# Reading nanobody mutations against the helices of FAM136A

A glutamine near the N-terminus of FAM136A offers a binder both an amide for hydrogen bonding and a short carbon chain to lean against. It lies toward one end of the site considered here, where the target's helices present valines and leucines among polar and acidic neighbors. The binder is a nanobody that reaches this surface with its loops CDR1, CDR2 and CDR3.

Target sequence: MAELQQLRVQEAVDSMVKSLERENIRKMQGLMFRCSANCCEDSQASMQQVHQCIERCHAPLAQAQALVTTELEKFQDRLARCTMHCNDKAKDSIDAGSKELQVKRQLESCVTKCVDDHMHLIPTMTKKMKESLLSIGK

Starting nanobody: EVQLVESGGGLVQPGGSLTLSCAASGFTFRFFNMAWYRQAPGKKRELVAAITMGGRTTYMDSVKGRFTISRDNAKNSVYLQMNSLRAEDTAVYYCARSLAIYLAPASWGQGTLVTVSS

Folding the sequences together gives this model.
Amino acid sequence: MAELQQLRVQEAVDSMVKSLERENIRKMQGLMFRCSANCCEDSQASMQQVHQCIERCHAPLAQAQALVTTELEKFQDRLARCTMHCNDKAKDSIDAGSKELQVKRQLESCVTKCVDDHMHLIPTMTKKMKESLLSIGK
Amino acid sequence: EVQLVESGGGLVQPGGSLTLSCAASGFTFRFFNMAWYRQAPGKKRELVAAITMGGRTTYMDSVKGRFTISRDNAKNSVYLQMNSLRAEDTAVYYCARSLAIYLAPASWGQGTLVTVSS
Repeated sequence: MAELQQLRVQEAVDSMVKSLERENIRKMQGLMFRCSANCCEDSQASMQQVHQCIERCHAPLAQAQALVTTELEKFQDRLARCTMHCNDKAKDSIDAGSKELQVKRQLESCVTKCVDDHMHLIPTMTKKMKESLLSIGK
Repeated sequence: EVQLVESGGGLVQPGGSLTLSCAASGFTFRFFNMAWYRQAPGKKRELVAAITMGGRTTYMDSVKGRFTISRDNAKNSVYLQMNSLRAEDTAVYYCARSLAIYLAPASWGQGTLVTVSS
């Protein structure tokens, strides 16, 4: 049943990322393109000045993408450590002579708890990221 | 819909090289980990290599030093460079989207066959 738990958390993260993209990141991308287009309208700017202008327009989007990546890596690392502990306990039980069926049930229960606990973090993590993304645009 | 399309498989001699490619769509590629798995006939699917969204890589012991996983976020693609191929590398290779290293992926491609024989 580990595949069902992967599906649960993967779908929740996919939904969260799509929400962040549509509500926050896409708006920033649109602003980046409009800002870049305005850079090109100054007929007195040199080619180097136009390129530097465009580079400045891209900085907020780059910051937003890095922020989301960092938070997702933290979430994934935390979940990975939890499930790794489950596997370590299962190995210990096998080494101690526990039956395969009992070990499988213990492992599945442990992984389910890891996923449940981390699923509860997603709403708070989403809110925090949205607030941080809005501050970039200020 | 999540789509993962593998390509680059084929017949190759021992000691040869292949590059596998996986084109991804239907999700925000840069925010997910990606992996290559393989399955030989009659065997369980096994992790070959993984790459995190930040670029950190992991390899199974038998392919370390021979295989290299990489990703290109601009092209929504992940690659597996396979060098010094051996007969035991013969398998169907699958691209997978992953979230946590110790959970089996739920999103797979159709696979690409790699055959290593004289």

Every structure and binding outcome here is a computed prediction, not a measurement. Each mutant is built from and compared with the parent, meaning the best design so far. Mutations are always in the nanobody.

## R30S and Y102N

R30 in CDR1 hydrogen-bonds to target Q65, while Y102 in CDR3 rests on target T83 and M84. Should R30S and Y102N be adopted, the target is predicted to be held about as tightly, so the parent stays.

S30 has no lasting contact, and N102 trades ring packing for a hydrogen bond to target T83. Neither large side chain seems essential, although new contacts from binder L99 and A100 may offset a loss.

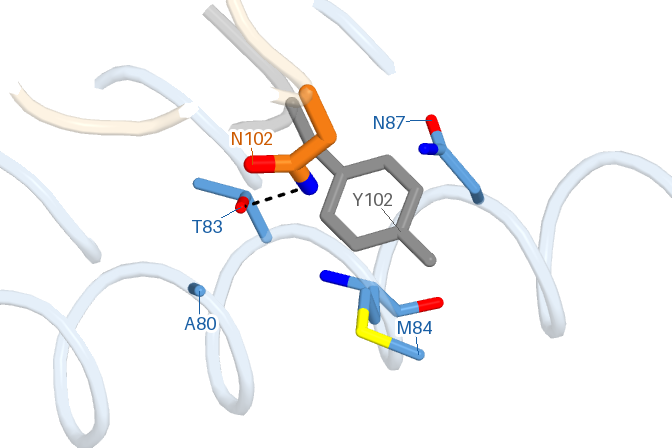
Y102N beside target A80, T83, M84 and N87, with the old side chain gray, the new one orange and target residues blue. Dashes in these pictures mark polar contacts in a single prediction; a bond that most other predictions lack is treated as absent in the text.

## A104P

A104 in CDR3 hydrogen-bonds through its backbone to target Q6, the glutamine introduced above. A104P versus the parent: stronger predicted binding. This mutant becomes the parent.

Proline gives up that bond and settles against target A2 and E3, while the backbones of binder L99 and A100 take up bonds to target Q6. Its ring restricts backbone rotation, so it may steady the loop as well as add packing.

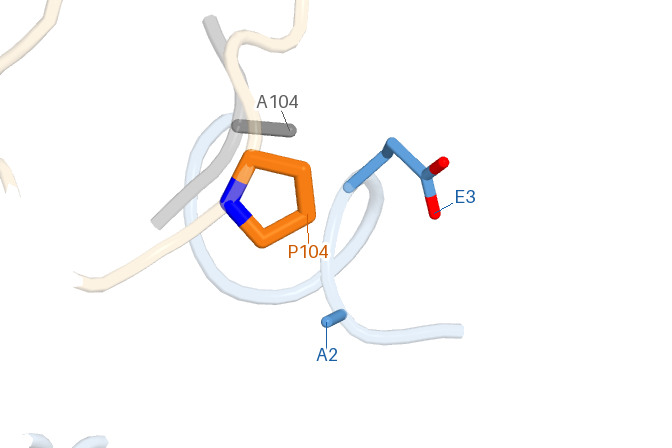
A104P with target A2 and E3.

## G54F and R97K

The backbone of G54 in CDR2 bonds to target E73. R97 in CDR3 lies against target Q10 and forms a salt bridge with D14. As a result of G54F and R97K, predicted affinity holds, and neither is kept.

F54 covers target T69 and E73, but its neighbor M53 loses its own packing there. K97 still meets target Q10, without the salt bridge. The new ring seems to replace contacts more than add them.

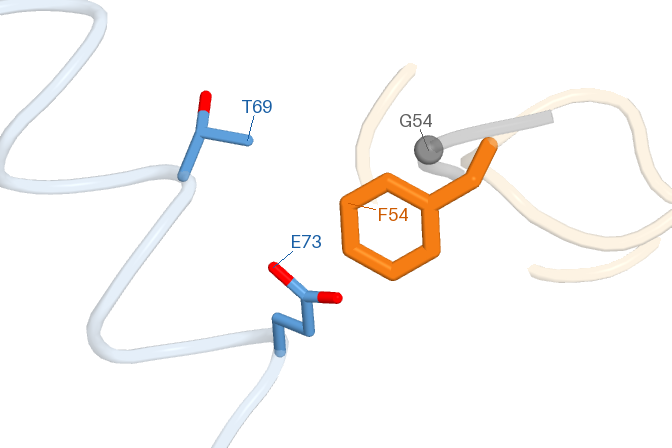
G54F with target T69 and E73.

## S98N and P104S

In CDR3, S98 only grazes target Q6 and Q10, while P104 sits against A2 and E3. Should S98N and P104S be adopted, the target is expected to be held more weakly. The parent stays.

N98 remains marginal, and S104 exchanges the proline's packing for a backbone bond to target Q6. Losing the ring is a plausible cause, but this pair alone cannot separate the mutations.

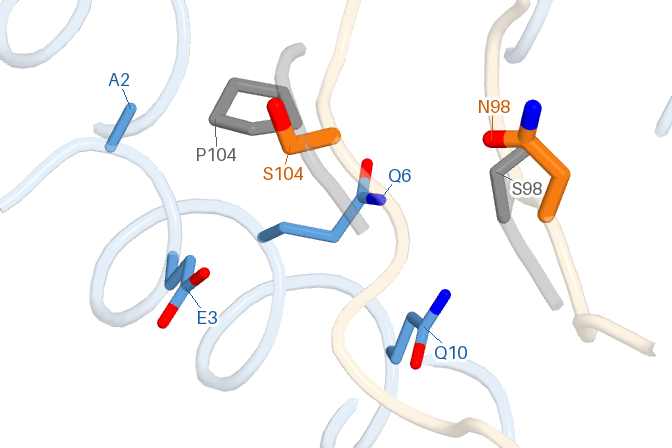
P104S and S98N with target A2, E3, Q6 and Q10.

## S98T

This mutation adds a methyl group to the serine that skims target Q6 and Q10. S98T versus the parent: equivalent in the prediction, so serine remains.

Threonine is scarcely more engaged. A side chain with so little contact probably has little influence on the interface.

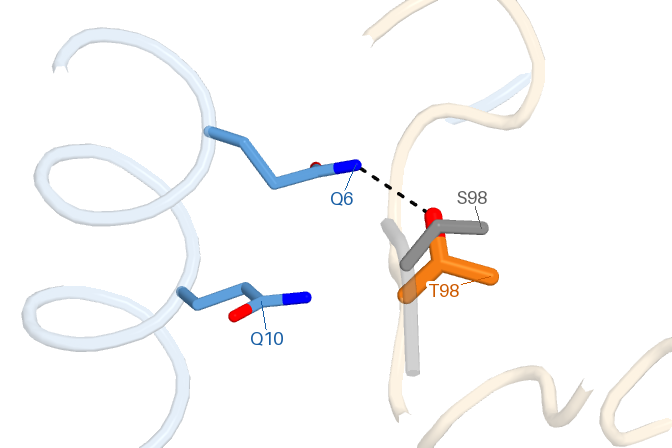
S98T with target Q6 and Q10.

## P104S

Here the proline against target A2 and E3 changes alone. As a result of P104S, computed affinity decreases, and proline is retained.

Serine hardly reaches target A2, E3 or Q6, and binder L103 and A106 also lose some packing. This mutation is therefore unfavorable without any change at position 98, probably because it removes both nonpolar surface and a restraint on the loop.

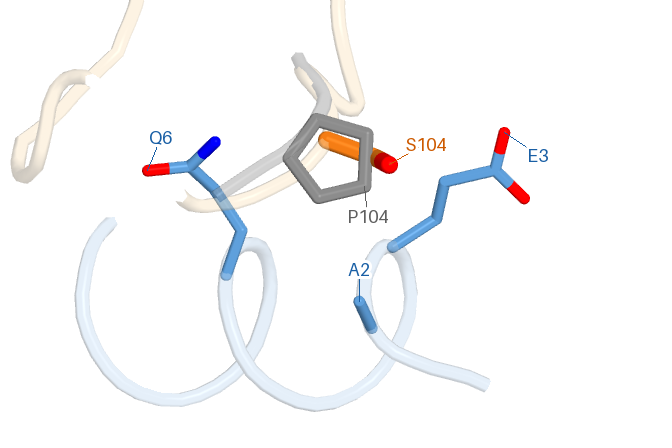
P104S with target A2, E3 and Q6.

## Y102F

In the parent, Y102 lies across target A80, T83 and M84, with a backbone bond to N87. Should Y102F be adopted, the modelled hold on the target is about equally tight. Tyrosine stays.

Phenylalanine preserves the packing, though the bond to target N87 disappears. The tyrosine hydroxyl appears to contribute little.

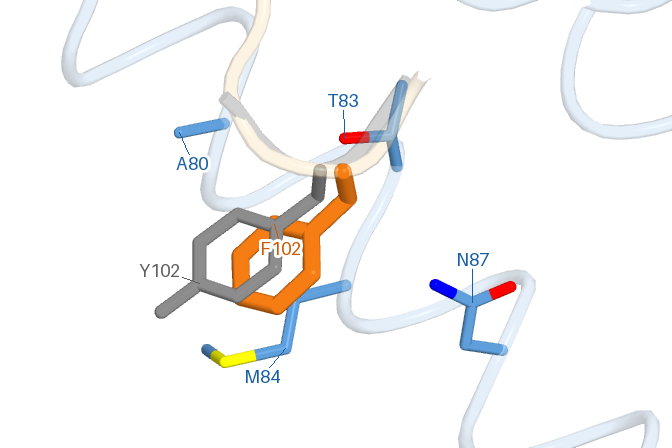
Y102F with target A80, T83, M84 and N87.

## L103N

L103 in CDR3 touches target Q5, Q6, T83 and V111, and its backbone bonds to Q6. L103N versus the parent: weaker predicted binding, so leucine is kept.

Asparagine retains only the packing on target Q6, and binder R97 loses its salt bridge to target D14. Asparagine is close to leucine in size but polar, which suggests that this meeting place of helices prefers a hydrophobic group.

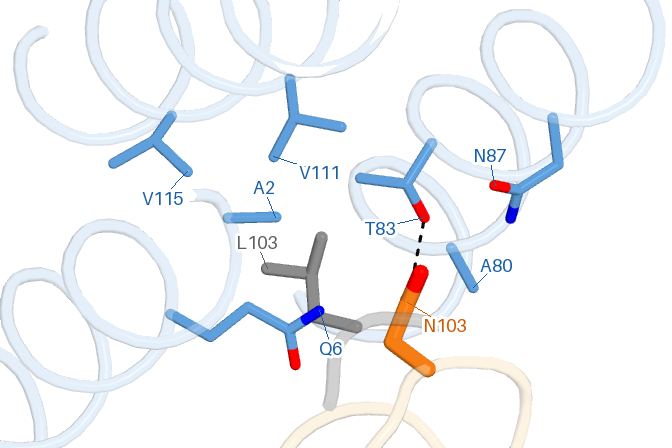
L103N with target A2, Q6, A80, T83, N87, V111 and V115.

## F31G

F31 in CDR1 lays its ring on target V17, V68, T69 and L72. As a result of F31G, predicted affinity decreases sharply. The mutant is set aside.

Glycine makes only glancing contact with target L72 and Q76. The likely cost is a hydrophobic patch left uncovered, perhaps along with a looser loop. New hydrogen bonds from binder T28 to target D14 do not make up for it.

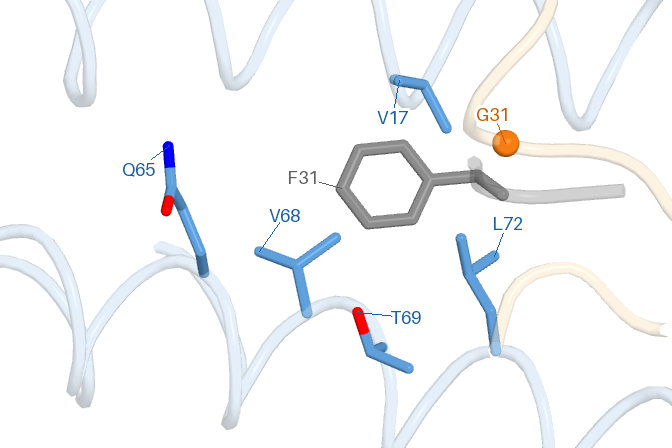
F31G with target V17, Q65, V68, T69 and L72.

## Y102H

The tyrosine over target A80, T83 and M84 now becomes a smaller, more polar ring. Should Y102H be adopted, the target is predicted to be held about as firmly. The parent is unchanged.

Histidine covers the same residues without the backbone bond to target N87. Taken with phenylalanine and the earlier paired asparagine, it points to a tolerant position.

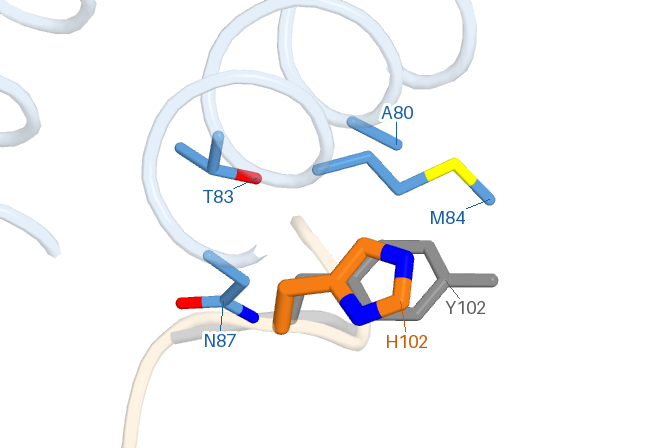
Y102H with target A80, T83, M84 and N87.

## L103W

This mutation enlarges the leucine that lies among target Q5, Q6, T83 and V111. L103W versus the parent: equivalent computed affinity, and leucine stays.

Tryptophan meets target Q6, L79, T83 and V115 and hydrogen-bonds to T83, while some contacts elsewhere are lost. Unlike asparagine, it still spans the helices. Hydrophobic reach seems to matter here, with no evident reward for extra bulk.

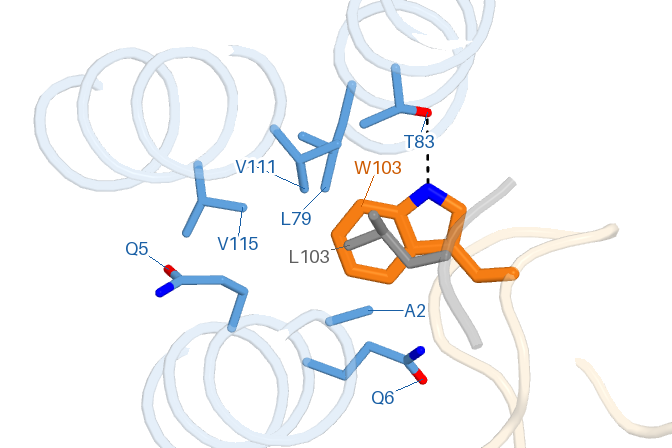
L103W with target A2, Q5, Q6, L79, T83, V111 and V115.

## G54H and P104T

G54 makes its backbone bond to target E73, and P104 rests on A2 and E3. As a result of G54H and P104T, modelled affinity decreases. Neither is carried forward.

H54 leans on target T69 and E73 and hydrogen-bonds to the latter, while T104 keeps contact only with target E3. The P104S result makes the missing proline the likelier cause, although histidine's effect is not isolated.

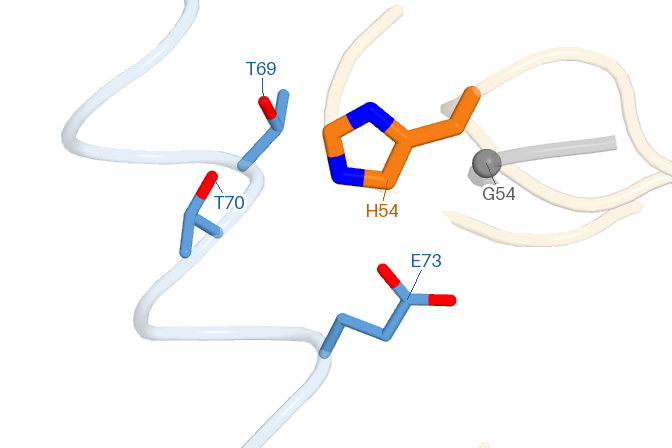
G54H with target T69, T70 and E73.

## R97K

The arginine that lies along target Q10 and pairs with D14 now changes alone. Should R97K be adopted, the target is expected to be held about equally tightly. Arginine remains.

Lysine reproduces both the packing and the salt bridge. Either long, positively charged side chain appears to serve beside this acidic stretch of helix.

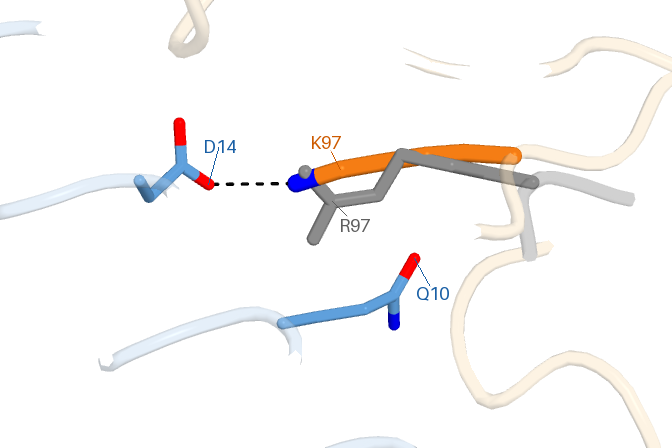
R97K with target Q10 and D14.

## A100D

A100 in CDR3 touches target L79 and bonds through its backbone to Q6. A100D versus the parent: stronger predicted binding. The new parent carries both A104P and A100D.

Aspartate keeps those contacts, extends to target A80 and T83, and hydrogen-bonds to T83. A short polar side chain plausibly suits that threonine's hydroxyl. Farther away, target D14 exchanges its salt bridge with binder R97 for hydrogen bonds with binder T28, so the gain may not be wholly local.

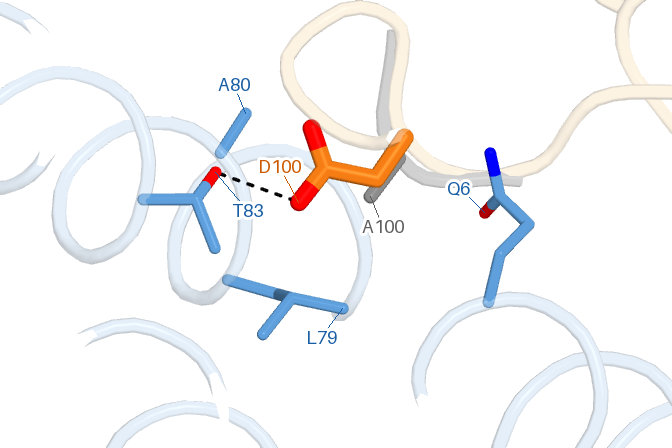
A100D with target Q6, L79, A80 and T83.

## D100T

D100 sits against target L79, A80 and T83, hydrogen-bonded to the last. As a result of D100T, predicted affinity holds, and aspartate stays.

Threonine also bonds to target T83 and keeps the backbone bond to Q6. Since it is neutral, compact size and hydrogen bonding probably explain aspartate's benefit better than charge does.

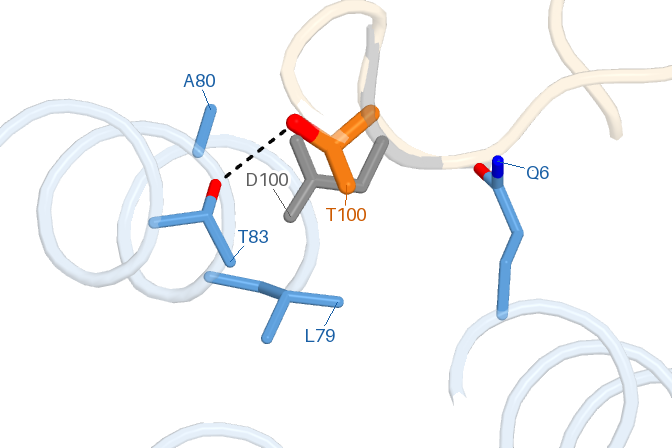
D100T with target Q6, L79, A80 and T83.

## D100Y

The same aspartate, bonded to target Q6 and T83, now becomes an aromatic residue. Should D100Y be adopted, the target is predicted to be held far more weakly. The parent stands.

Tyrosine rests only on target A80, with the bonds to Q6 and T83 gone, and contacts shift as far away as CDR1. The ring is probably too large for this spot and disturbs how the nanobody sits.

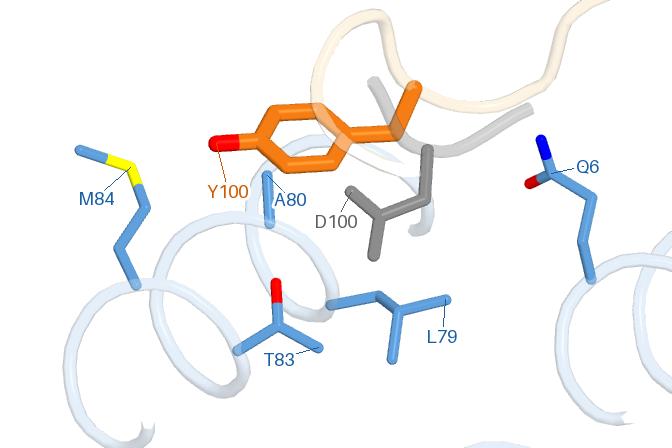
D100Y with target Q6, L79, A80, T83 and M84.

## T28S and F31Y

In CDR1, T28 hydrogen-bonds to target D14 and touches V17, while F31 covers target V17, V68 and L72. T28S with F31Y versus the parent: stronger computed binding. Both mutations join the parent.

S28 leaves target V17, keeps the bonds to D14 and adds one to E21. Y31 preserves the hydrophobic packing and also reaches target E21. Engaging this glutamate while keeping the patch covered may explain the gain, but neither mutation can be credited alone.

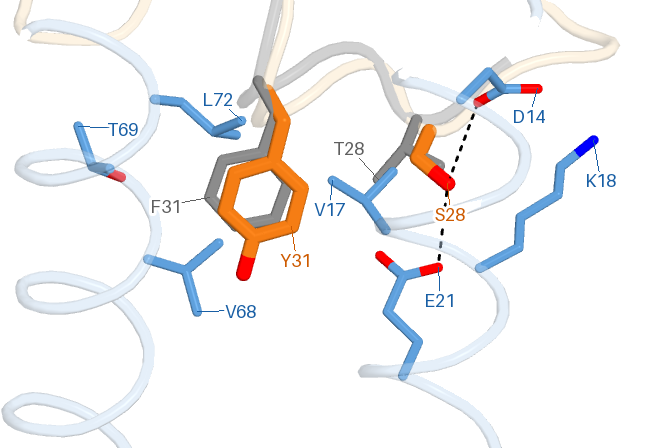
F31Y and T28S with target D14, V17, K18, E21, V68, T69 and L72.

## R97T and L99W

R97 now lies against and hydrogen-bonds to target Q10, with a salt bridge to E11. L99, also in CDR3, nestles among target V9, Q10, V13 and Q76. As a result of R97T and L99W, predicted affinity decreases, so neither is kept.

W99 reaches target L72 and F75 and gains backbone bonds, but T97 nearly leaves the interface, and CDR1 loses touch with target E21. The cause could be the missing arginine, a shift forced by tryptophan, or both. Richer contacts at one position do not guarantee a better interface.

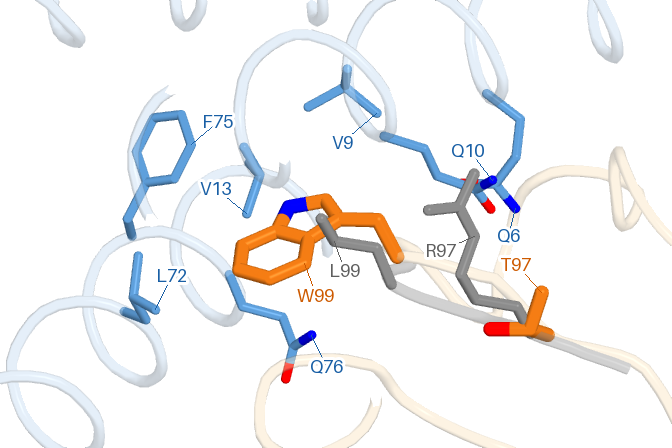
L99W and R97T with target Q6, V9, Q10, V13, L72, F75 and Q76.

## The design with T28S, F31Y, A100D and A104P

The best design of the series carries these four mutations. Its predicted binding ranks far above that of the starting nanobody, and its interface is modelled with confidence.

Final nanobody: EVQLVESGGGLVQPGGSLTLSCAASGFSFRYFNMAWYRQAPGKKRELVAAITMGGRTTYMDSVKGRFTISRDNAKNSVYLQMNSLRAEDTAVYYCARSLDIYLPPASWGQGTLVTVSS

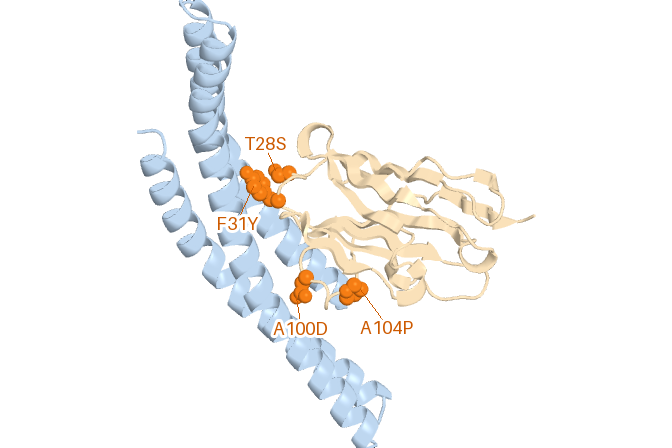
The whole final complex, with the target pale blue, the nanobody pale orange and the side chains that differ from the start as orange spheres.

## What FAM136A wants from a binder

The predictions favor hydrophobic anchors at both ends of the site. Binder position 31 suits an aromatic ring over target V17, V68 and L72, with tyrosine and a serine at 28 together engaging the acidic rim. Position 103 suits leucine or tryptophan between target Q6 and T83. Binder F32, M53 and L99 supply packing in between, though none is varied alone.

Within CDR3, the predictions favor proline at 104 against target A2 and E3, and a short hydrogen-bonding residue at 100, aspartate or threonine, beside target T83. Arginine or lysine serves at 97. Position 102 accepts several side chains, and the changes tried at 30, 54 and 98 bring no evident gain.

They disfavor stripping the ring from 31, placing a small polar residue at 103, replacing the proline at 104, putting a bulky ring at 100, and combining threonine at 97 with tryptophan at 99.